Shaping a minibinder against a bacterial RidA family protein

The binder covers a surface of this bacterial RidA family protein made of a proline-rich loop, one face of a helix and the loop that follows it. It is an 87-residue minibinder that meets the target with its first and third helices. The structures and the outcomes for binding are all computational predictions, not experimental measurements.

Target sequence: MTASRQIKYINPDTMPPPFGYTNVVEVRNGRMIYISGQVALNRDGQIVGIGDLAAQTKQVFENIKAALEAAEASFDDVVKFTFFLTDISQIQVVRDIRDTYINTANPPASSAVEVRRLVNEHFLIEIEAIAAGKL

Starting binder sequence: SVMERLFRQYRAVLRGVQEVQANDVPPEDIRALIRATRRLLRLAKKHLREVKRRGSGTIRAQVQIEQNEDMARILKRFIEQLEKALQ

Computed backbone of the complex, before any changes:
């Protein structure tokens, strides 16, 4: 019998209060799932939402959903997101869409940064994820 | 300070929302938490307006604006979650 996976969400009072992310996410007895950074390409390899951050963000989260499903996991198993944007001033668009996929009371750990460009100049966002599956 | 009081209330609200998700919490306690969360949202928005009124040119003011905007955003999500839990 394998010990159960445990995910702990830790926000110590000695750190700033987190808004929409968790300061420390600790995993025990989980299988590690690494999801390559997703960009706004659909399953047919077509760019979705040229010039439209909201449409691109939705496509990226749907790609992550598909990746999680292939690993027999869900967004409740995601422990870390990293967001790469070409225009960080638009981060609120991304946060609003993210919040439709995650549990905002126990959200993943998170980083968000601006980059000069992604691999194709028409990609506005890339998101990579780490999840902790049940054994 | 005002921000310290807001943060203390935010931590309490966050713990309450987490408890509602993890346990079978009585509906009257969920309704009380909704009221506390709405009160905190109002206080965060009030403080945001006050910081903006005093001038937002300093780094301290800019950080407080961001913190209150972030707090307000997530408190709205908590209210939605708590209301759904009553259905």
């Amino acid at each position: 019998m394998t010990a159960s996976r445990q995910i702990k969400y830790i926000n110590p009072d000695t750190m700033p209060p987190p808004f929409g992310y968790t300061n420390v996410v600790e995993v025990r007895n989980g299988r590690m799932i690494y999801i390559s950074g997703q960009v706004a390409l659909n399953r047919d390899g077509q760019i979705v939402g040229i010039g439209d951050l909201a449409a691109q963000t939705k496509q990226v989260f749907e790609n992550i959903k598909a990746a999680l499903e292939a690993a027999e996991a869900s967004f409740d198993d995601v422990v870390k997101f990293t967001f790469f944007l070409t225009d960080i001033s638009q981060i609120q668009v991304v946060r609003d869409i993210r919040d439709t996929y995650i549990n905002t009371a126990n959200p993943p750990a998170s980083s968000a940064v601006e980059v000069r460009r992604l691999v194709n100049e028409h990609f506005l966002i890339e998101i990579e994820a780490i999840a902790a599956g049940k054994l | 300070s005002v921000m310290e009081r807001l943060f203390r209330q935010y931590r309490a609200v966050l713990r309450g929302v987490q408890e509602v998700q993890a346990n079978d919490v009585p509906p009257e306690d969920i309704r009380a938490l909704i009221r506390a969360t709405r009160r905190l949202l109002r206080l965060a928005k009030k403080h945001l307006r006050e910081v903006k009124r005093r001038g937002s040119g300093t780094i301290r003011a800019q950080v407080q604006i961001e913190q209150n905007e972030d707090m307000a955003r997530i408190l709205k999500r908590f209210i939605e979650q708590l209301e759904k839990a009553l259905q």

The proline-rich loop includes the target's P17, P18, F19 and G20. The target helix presents Q92, R95, D96, R98 and D99, and the next loop runs from N103 to N106. Each step mutates the binder and is compared with the running best.

Step 1. What does I59→P do at a spot in the third helix that has no steady contact with the target?

Result: The calculation is essentially indifferent, and the running best is unchanged. Proline makes no steady contact either. It often disrupts helices, but seems tolerated at this spot outside the interface.

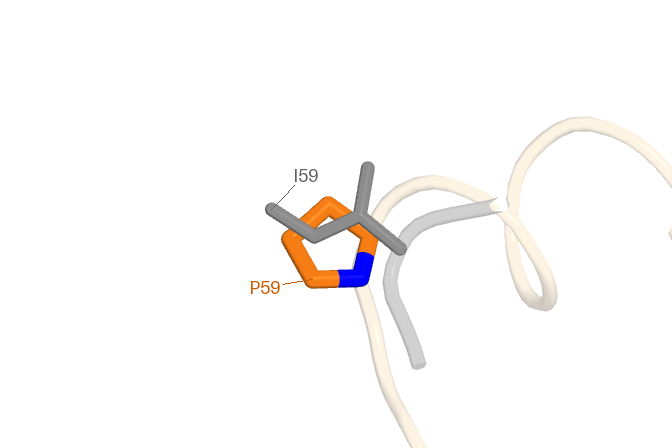
Close-up of I59→P, with the old side chain gray and the new one orange; target residues, blue in these close-ups, are too distant to appear. Each close-up shows one of several predicted models, with close polar atoms joined by dashes; some don't hold up in repeat predictions, and the text doesn't count them.

Step 2. In the first helix, L14 rests against the target's A105. How does L14→H fare?

Result: It is favored by the calculation and joins the running best. Histidine hydrogen-bonds to the backbone of A105, which leucine's side chain cannot do. That bond probably outweighs two losses elsewhere: binder Y10's hydrogen bond to the target's P18 backbone, and binder R77's salt bridge with target D96.

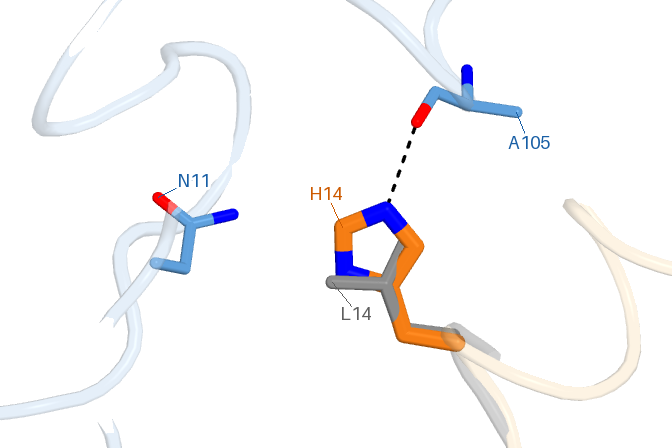
L14→H beside the target's N11 and A105.

Step 3. The ring of Y10, in the first helix, lies against the target's P17 and F19. What follows from Y10→D?

Result: It is expected to hurt badly and is dropped. The calculation cannot place the binder with confidence, so no new contacts can be read. A short, charged side chain is probably a poor partner for these nonpolar rings.

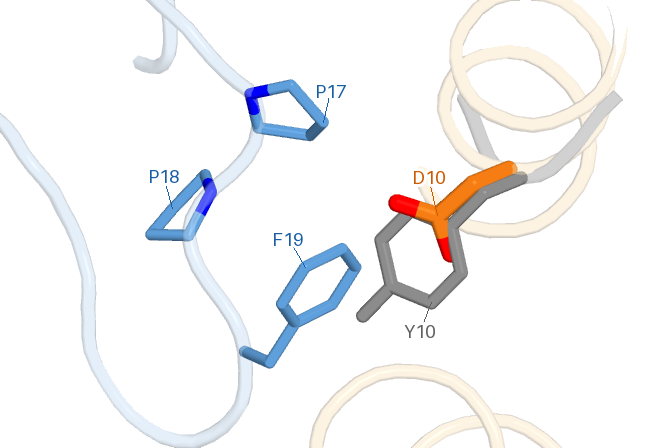
Y10→D, laid onto the earlier design's pose, with the target's P17, P18 and F19.

Step 4. Binder Q21 hydrogen-bonds to the target's N103. In the third helix, D70 touches target F19, hydrogen-bonds to Q92 and forms a salt bridge with R95. What does Q21→S/D70→M bring?

Result: The pair is computed to be about neutral and is not kept. Serine preserves the bond to N103, while methionine lies against F19 and R95. Binder R73 also moves away from the target's like-charged R95 and R98, trading its salt bridge with D99 for one with D96. Gains and losses may cancel.

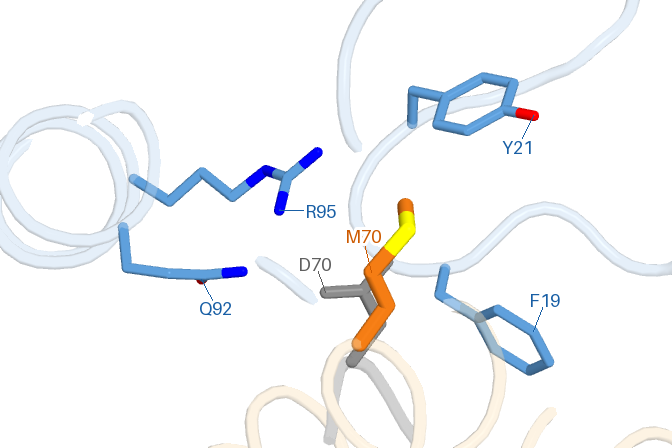
D70→M among the target's F19, Y21, Q92 and R95.

Step 5. D70 meets the target's F19, Q92 and R95, and F78, further along the third helix, rests on target A105. What is the effect of D70→Q/F78→H?

Result: The calculation disfavors the pair, which is set aside. Glutamine still reaches all three partners, without the salt bridge, but histidine only grazes T104 and A105. Weaker packing at 78 is a plausible cause, though this step cannot separate the two mutations.

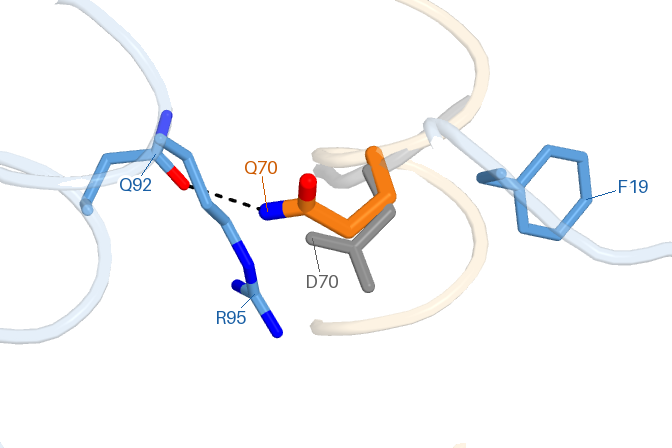
D70→Q with the target's F19, Q92 and R95.

Step 6. How does Y10→V change the design, given that the tyrosine spans the target's P17 and F19?

Result: It is computed to be unfavorable and is not adopted. Valine touches F19 but no longer reaches P17, and binder I74 and F78 lose contact with target G20 and A105. Nonpolar character alone seems insufficient without the ring's reach.

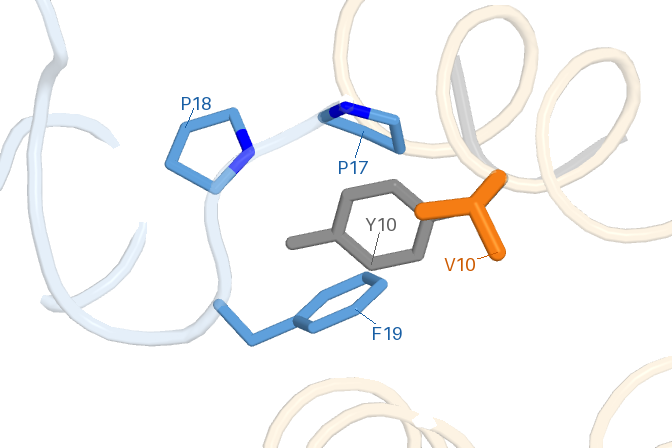
Y10→V next to the target's P17, P18 and F19.

Step 7. M71, in the third helix, also presses against the target's F19. What happens with M71→F?

Result: The calculation strongly disfavors it, so methionine stays. The new ring still meets F19, while binder I74 loses target G20. That small change hardly explains so large a penalty; perhaps a rigid ring fits less well than a flexible chain.

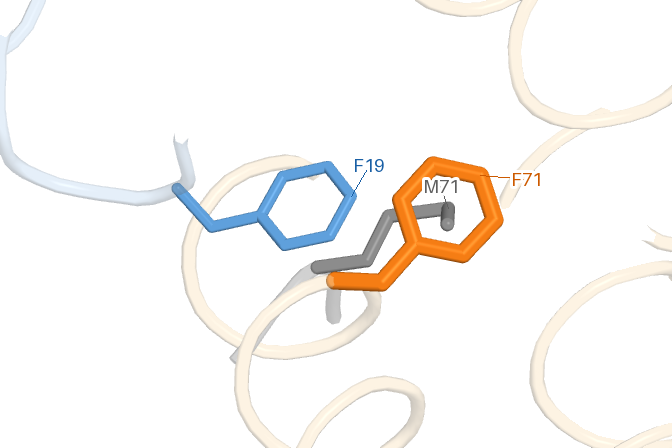
M71→F and the target's F19.

Step 8. Binder R11, in the first helix, forms a salt bridge with the target's D13, hydrogen-bonds to the M15 backbone and lies along P17. What comes of R11→Y?

Result: It is expected to hurt, and arginine is retained. Tyrosine keeps the M15 and P17 contacts but has no charge to pair with D13, a likely source of the cost. Binder Y10 and F78 also slip off target P17 and A105.

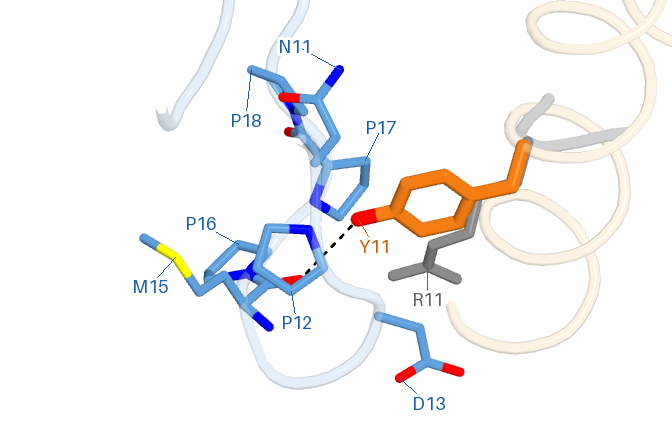
R11→Y along the target loop that carries D13, M15 and P17.

Step 9. H14 bonds to the target's A105 backbone, and I74, in the third helix, sits against target F19 and G20. How is H14→Y/I74→L judged?

Result: The pair is computed to be very unfavorable and is discarded. Leucine keeps both contacts, but tyrosine loses the hydrogen bond and only brushes its surroundings. Binder R77, F78 and Q81 also lose contacts with target T104 and A105. The larger ring may unsettle this end of the interface, although leucine could share the blame.

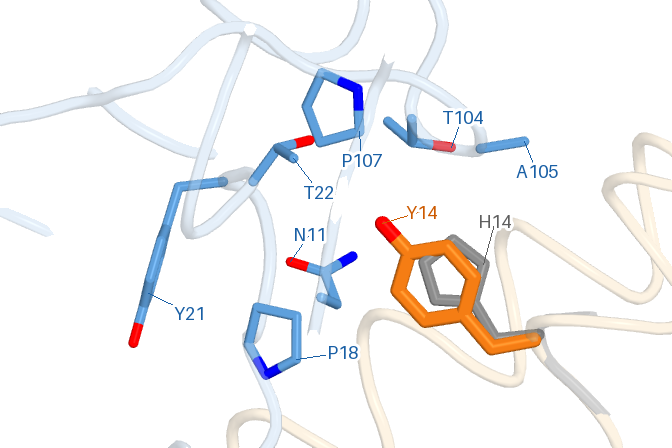
H14→Y amid target residues including N11, P18, T104 and A105.

Step 10. Binder Q21, in the first helix, hydrogen-bonds to the target's N103. What does Q21→E do?

Result: The calculation shows little difference, and the running best stands. Glutamate loses the bond and makes only glancing contact with N103 and A105, which suggests that the bond contributes little.

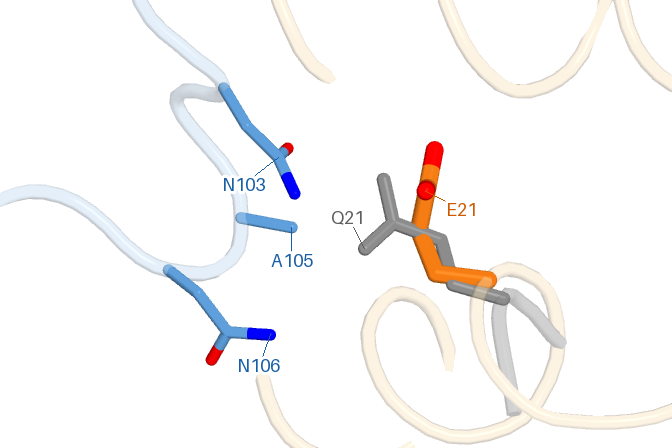
Q21→E near the target's N103, A105 and N106.

Step 11. F78 leans on the target's A105. What is the effect of adding a hydroxyl through F78→Y?

Result: The mutation is disfavored by the calculation and left behind. Tyrosine shifts its contact to T104 and hydrogen-bonds to that residue's backbone, while binder I74 exchanges target G20 for T104. The new bond apparently does not repay the packing given up.

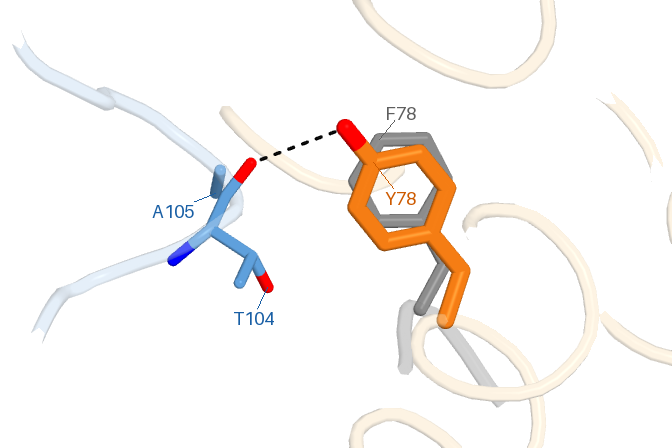
F78→Y with the target's T104 and A105.

Step 12. Y10 covers the target's P17 and F19, and F78 touches target A105. How does the design respond to Y10→L/F78→M?

Result: The pair is expected to hurt severely and is not kept. No reliable binding arrangement emerges. Removing aromatic rings from both helices may leave too little packing, but the share of each mutation is unknown.

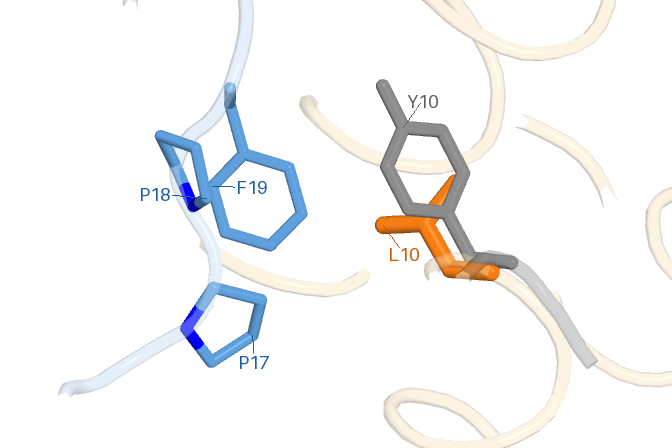
Y10→L with the target's P17, P18 and F19.

Step 13. R11 engages the target's D13, M15 and P17, while binder Q18, also in the first helix, hydrogen-bonds to target N106 and the A105 backbone. What follows from R11→M/Q18→S?

Result: The calculation disfavors this heavily, and neither mutation is carried on. Serine keeps both of glutamine's bonds. Methionine lies against target P17 and P18 but loses the salt bridge and the backbone bond. As in step 8, losing arginine looks costly, though serine's effect is not isolated.

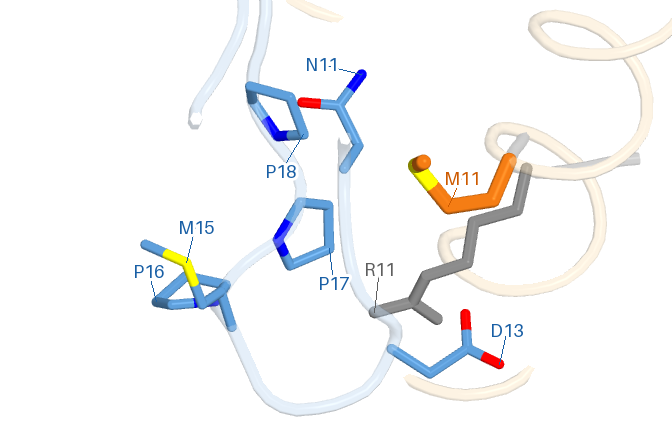
R11→M along the target loop that includes D13, M15, P17 and P18.

Step 14. D70 contacts the target's F19, Q92 and R95, and Q81, late in the third helix, hydrogen-bonds to target T104. What does D70→Q/Q81→L bring?

Result: The pair is computed to be favorable, and both mutations enter the running best. Glutamine lies against F19 and R95 and bonds to Q92, while leucine only skims N103, T104 and A105. These contacts do not explain the gain, and neither mutation can claim it alone. D70→Q also appeared in step 5, so its partner mutation evidently matters.

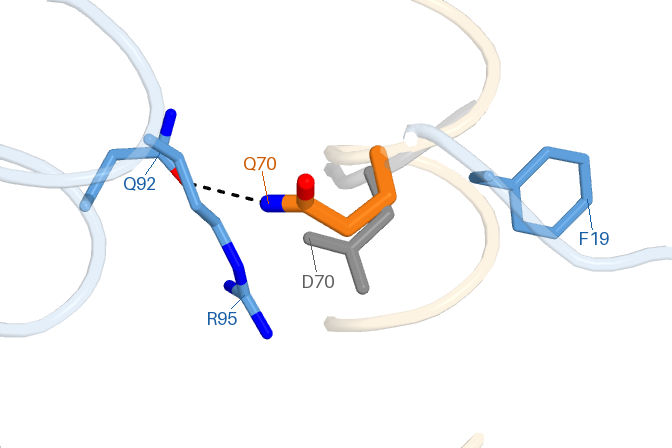
D70→Q beside the target's F19, Q92 and R95.

Step 15. In the third helix, R73 forms a salt bridge with the target's D99 but sits near its like-charged R95 and R98, while F78 rests on target A105. How does R73→K/F78→N fare?

Result: It is expected to hurt greatly and is dropped. Lysine touches Q92 without a salt bridge, and asparagine scarcely reaches T104. Either the lost charge pair or the lost ring could be responsible, or both.

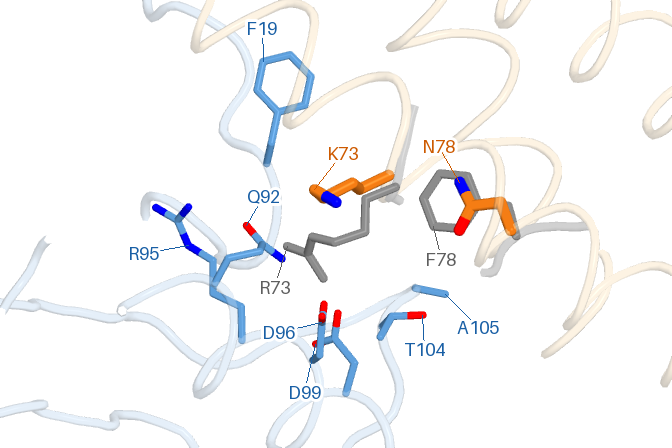
R73→K/F78→N with target residues including Q92, R95, D99, T104 and A105.

Step 16. H14 both touches the target's A105 and bonds to its backbone. What happens with H14→F?

Result: The calculation disfavors it, so histidine remains. Phenylalanine keeps the packing but cannot make the hydrogen bond. Leucine and tyrosine also lack that bond here, which suggests that histidine's advantage lies in a well-placed polar group.

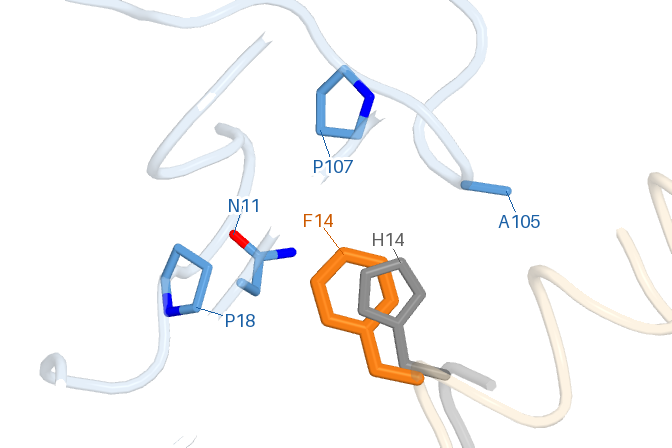
H14→F among the target's N11, P18, A105 and P107.

Step 17. I74 sits against the target's F19 and G20. What is the effect of I74→Y?

Result: It is expected to help and becomes part of the running best. Tyrosine keeps both contacts, extends to D99 and T104, and hydrogen-bonds to R98 and D99. Its ring seems to suit the nonpolar loop while its hydroxyl reaches the charged helix, probably outweighing binder F7's lost contact with target F19.

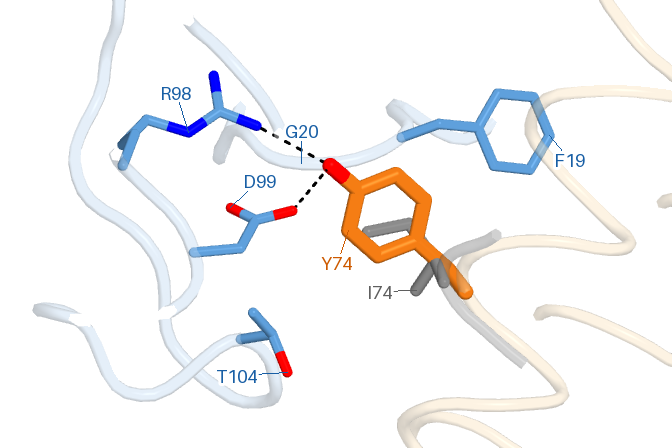
I74→Y with the target's F19, G20, R98, D99 and T104.

Step 18. E66, in the third helix, forms a salt bridge with the target's R95. What does the charge reversal E66→R do?

Result: It is computed to make little difference and is not adopted. Arginine has no steady target contact. The salt bridge appears dispensable, perhaps because water competes for both charges.

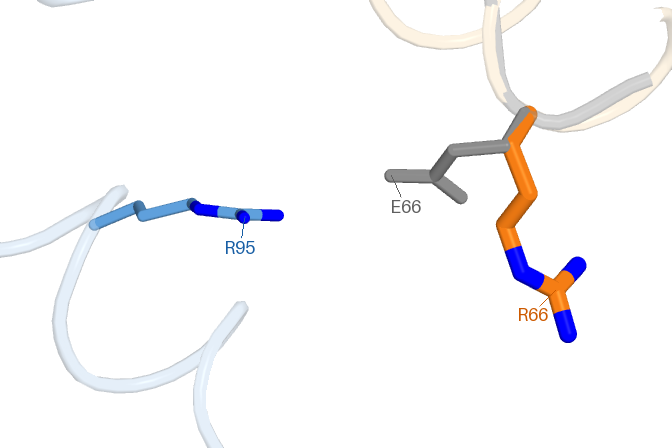
E66→R and the target's R95.

The overall best design carries L14→H/D70→Q/I74→Y/Q81→L. The calculation favors it far more than the starting binder and models its interface with confidence.

Final binder sequence: SVMERLFRQYRAVHRGVQEVQANDVPPEDIRALIRATRRLLRLAKKHLREVKRRGSGTIRAQVQIEQNEQMARYLKRFIELLEKALQ

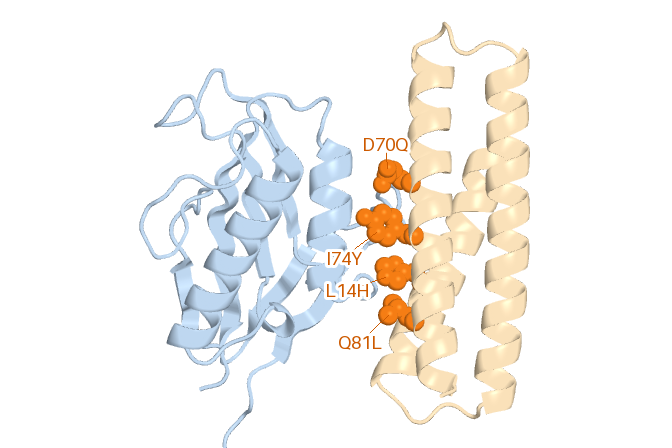
The final complex, with the target pale blue, the binder pale orange and the side chains that differ from the start as orange spheres.

Against this target, the predictions favor a binder that gathers nonpolar side chains around the target's P17 and F19, with a tyrosine at binder position 10 and a flexible methionine at 71. They favor arginine at 11 to pair with target D13, histidine at 14 to bond to the A105 backbone, and tyrosine at 74 to span from F19 to R98 and D99. Phenylalanine is preferred at 78, although it shows no steady target contact in the final model. Glutamine at 70 and leucine at 81 are supported only as a pair, while positions 21, 59 and 66 tolerate the changes tried.

The predictions argue against short or charged side chains at 10, uncharged ones at 11, phenylalanine at 14 or 71, and tyrosine at 78. An added hydrogen bond appears most useful when the packing around it survives.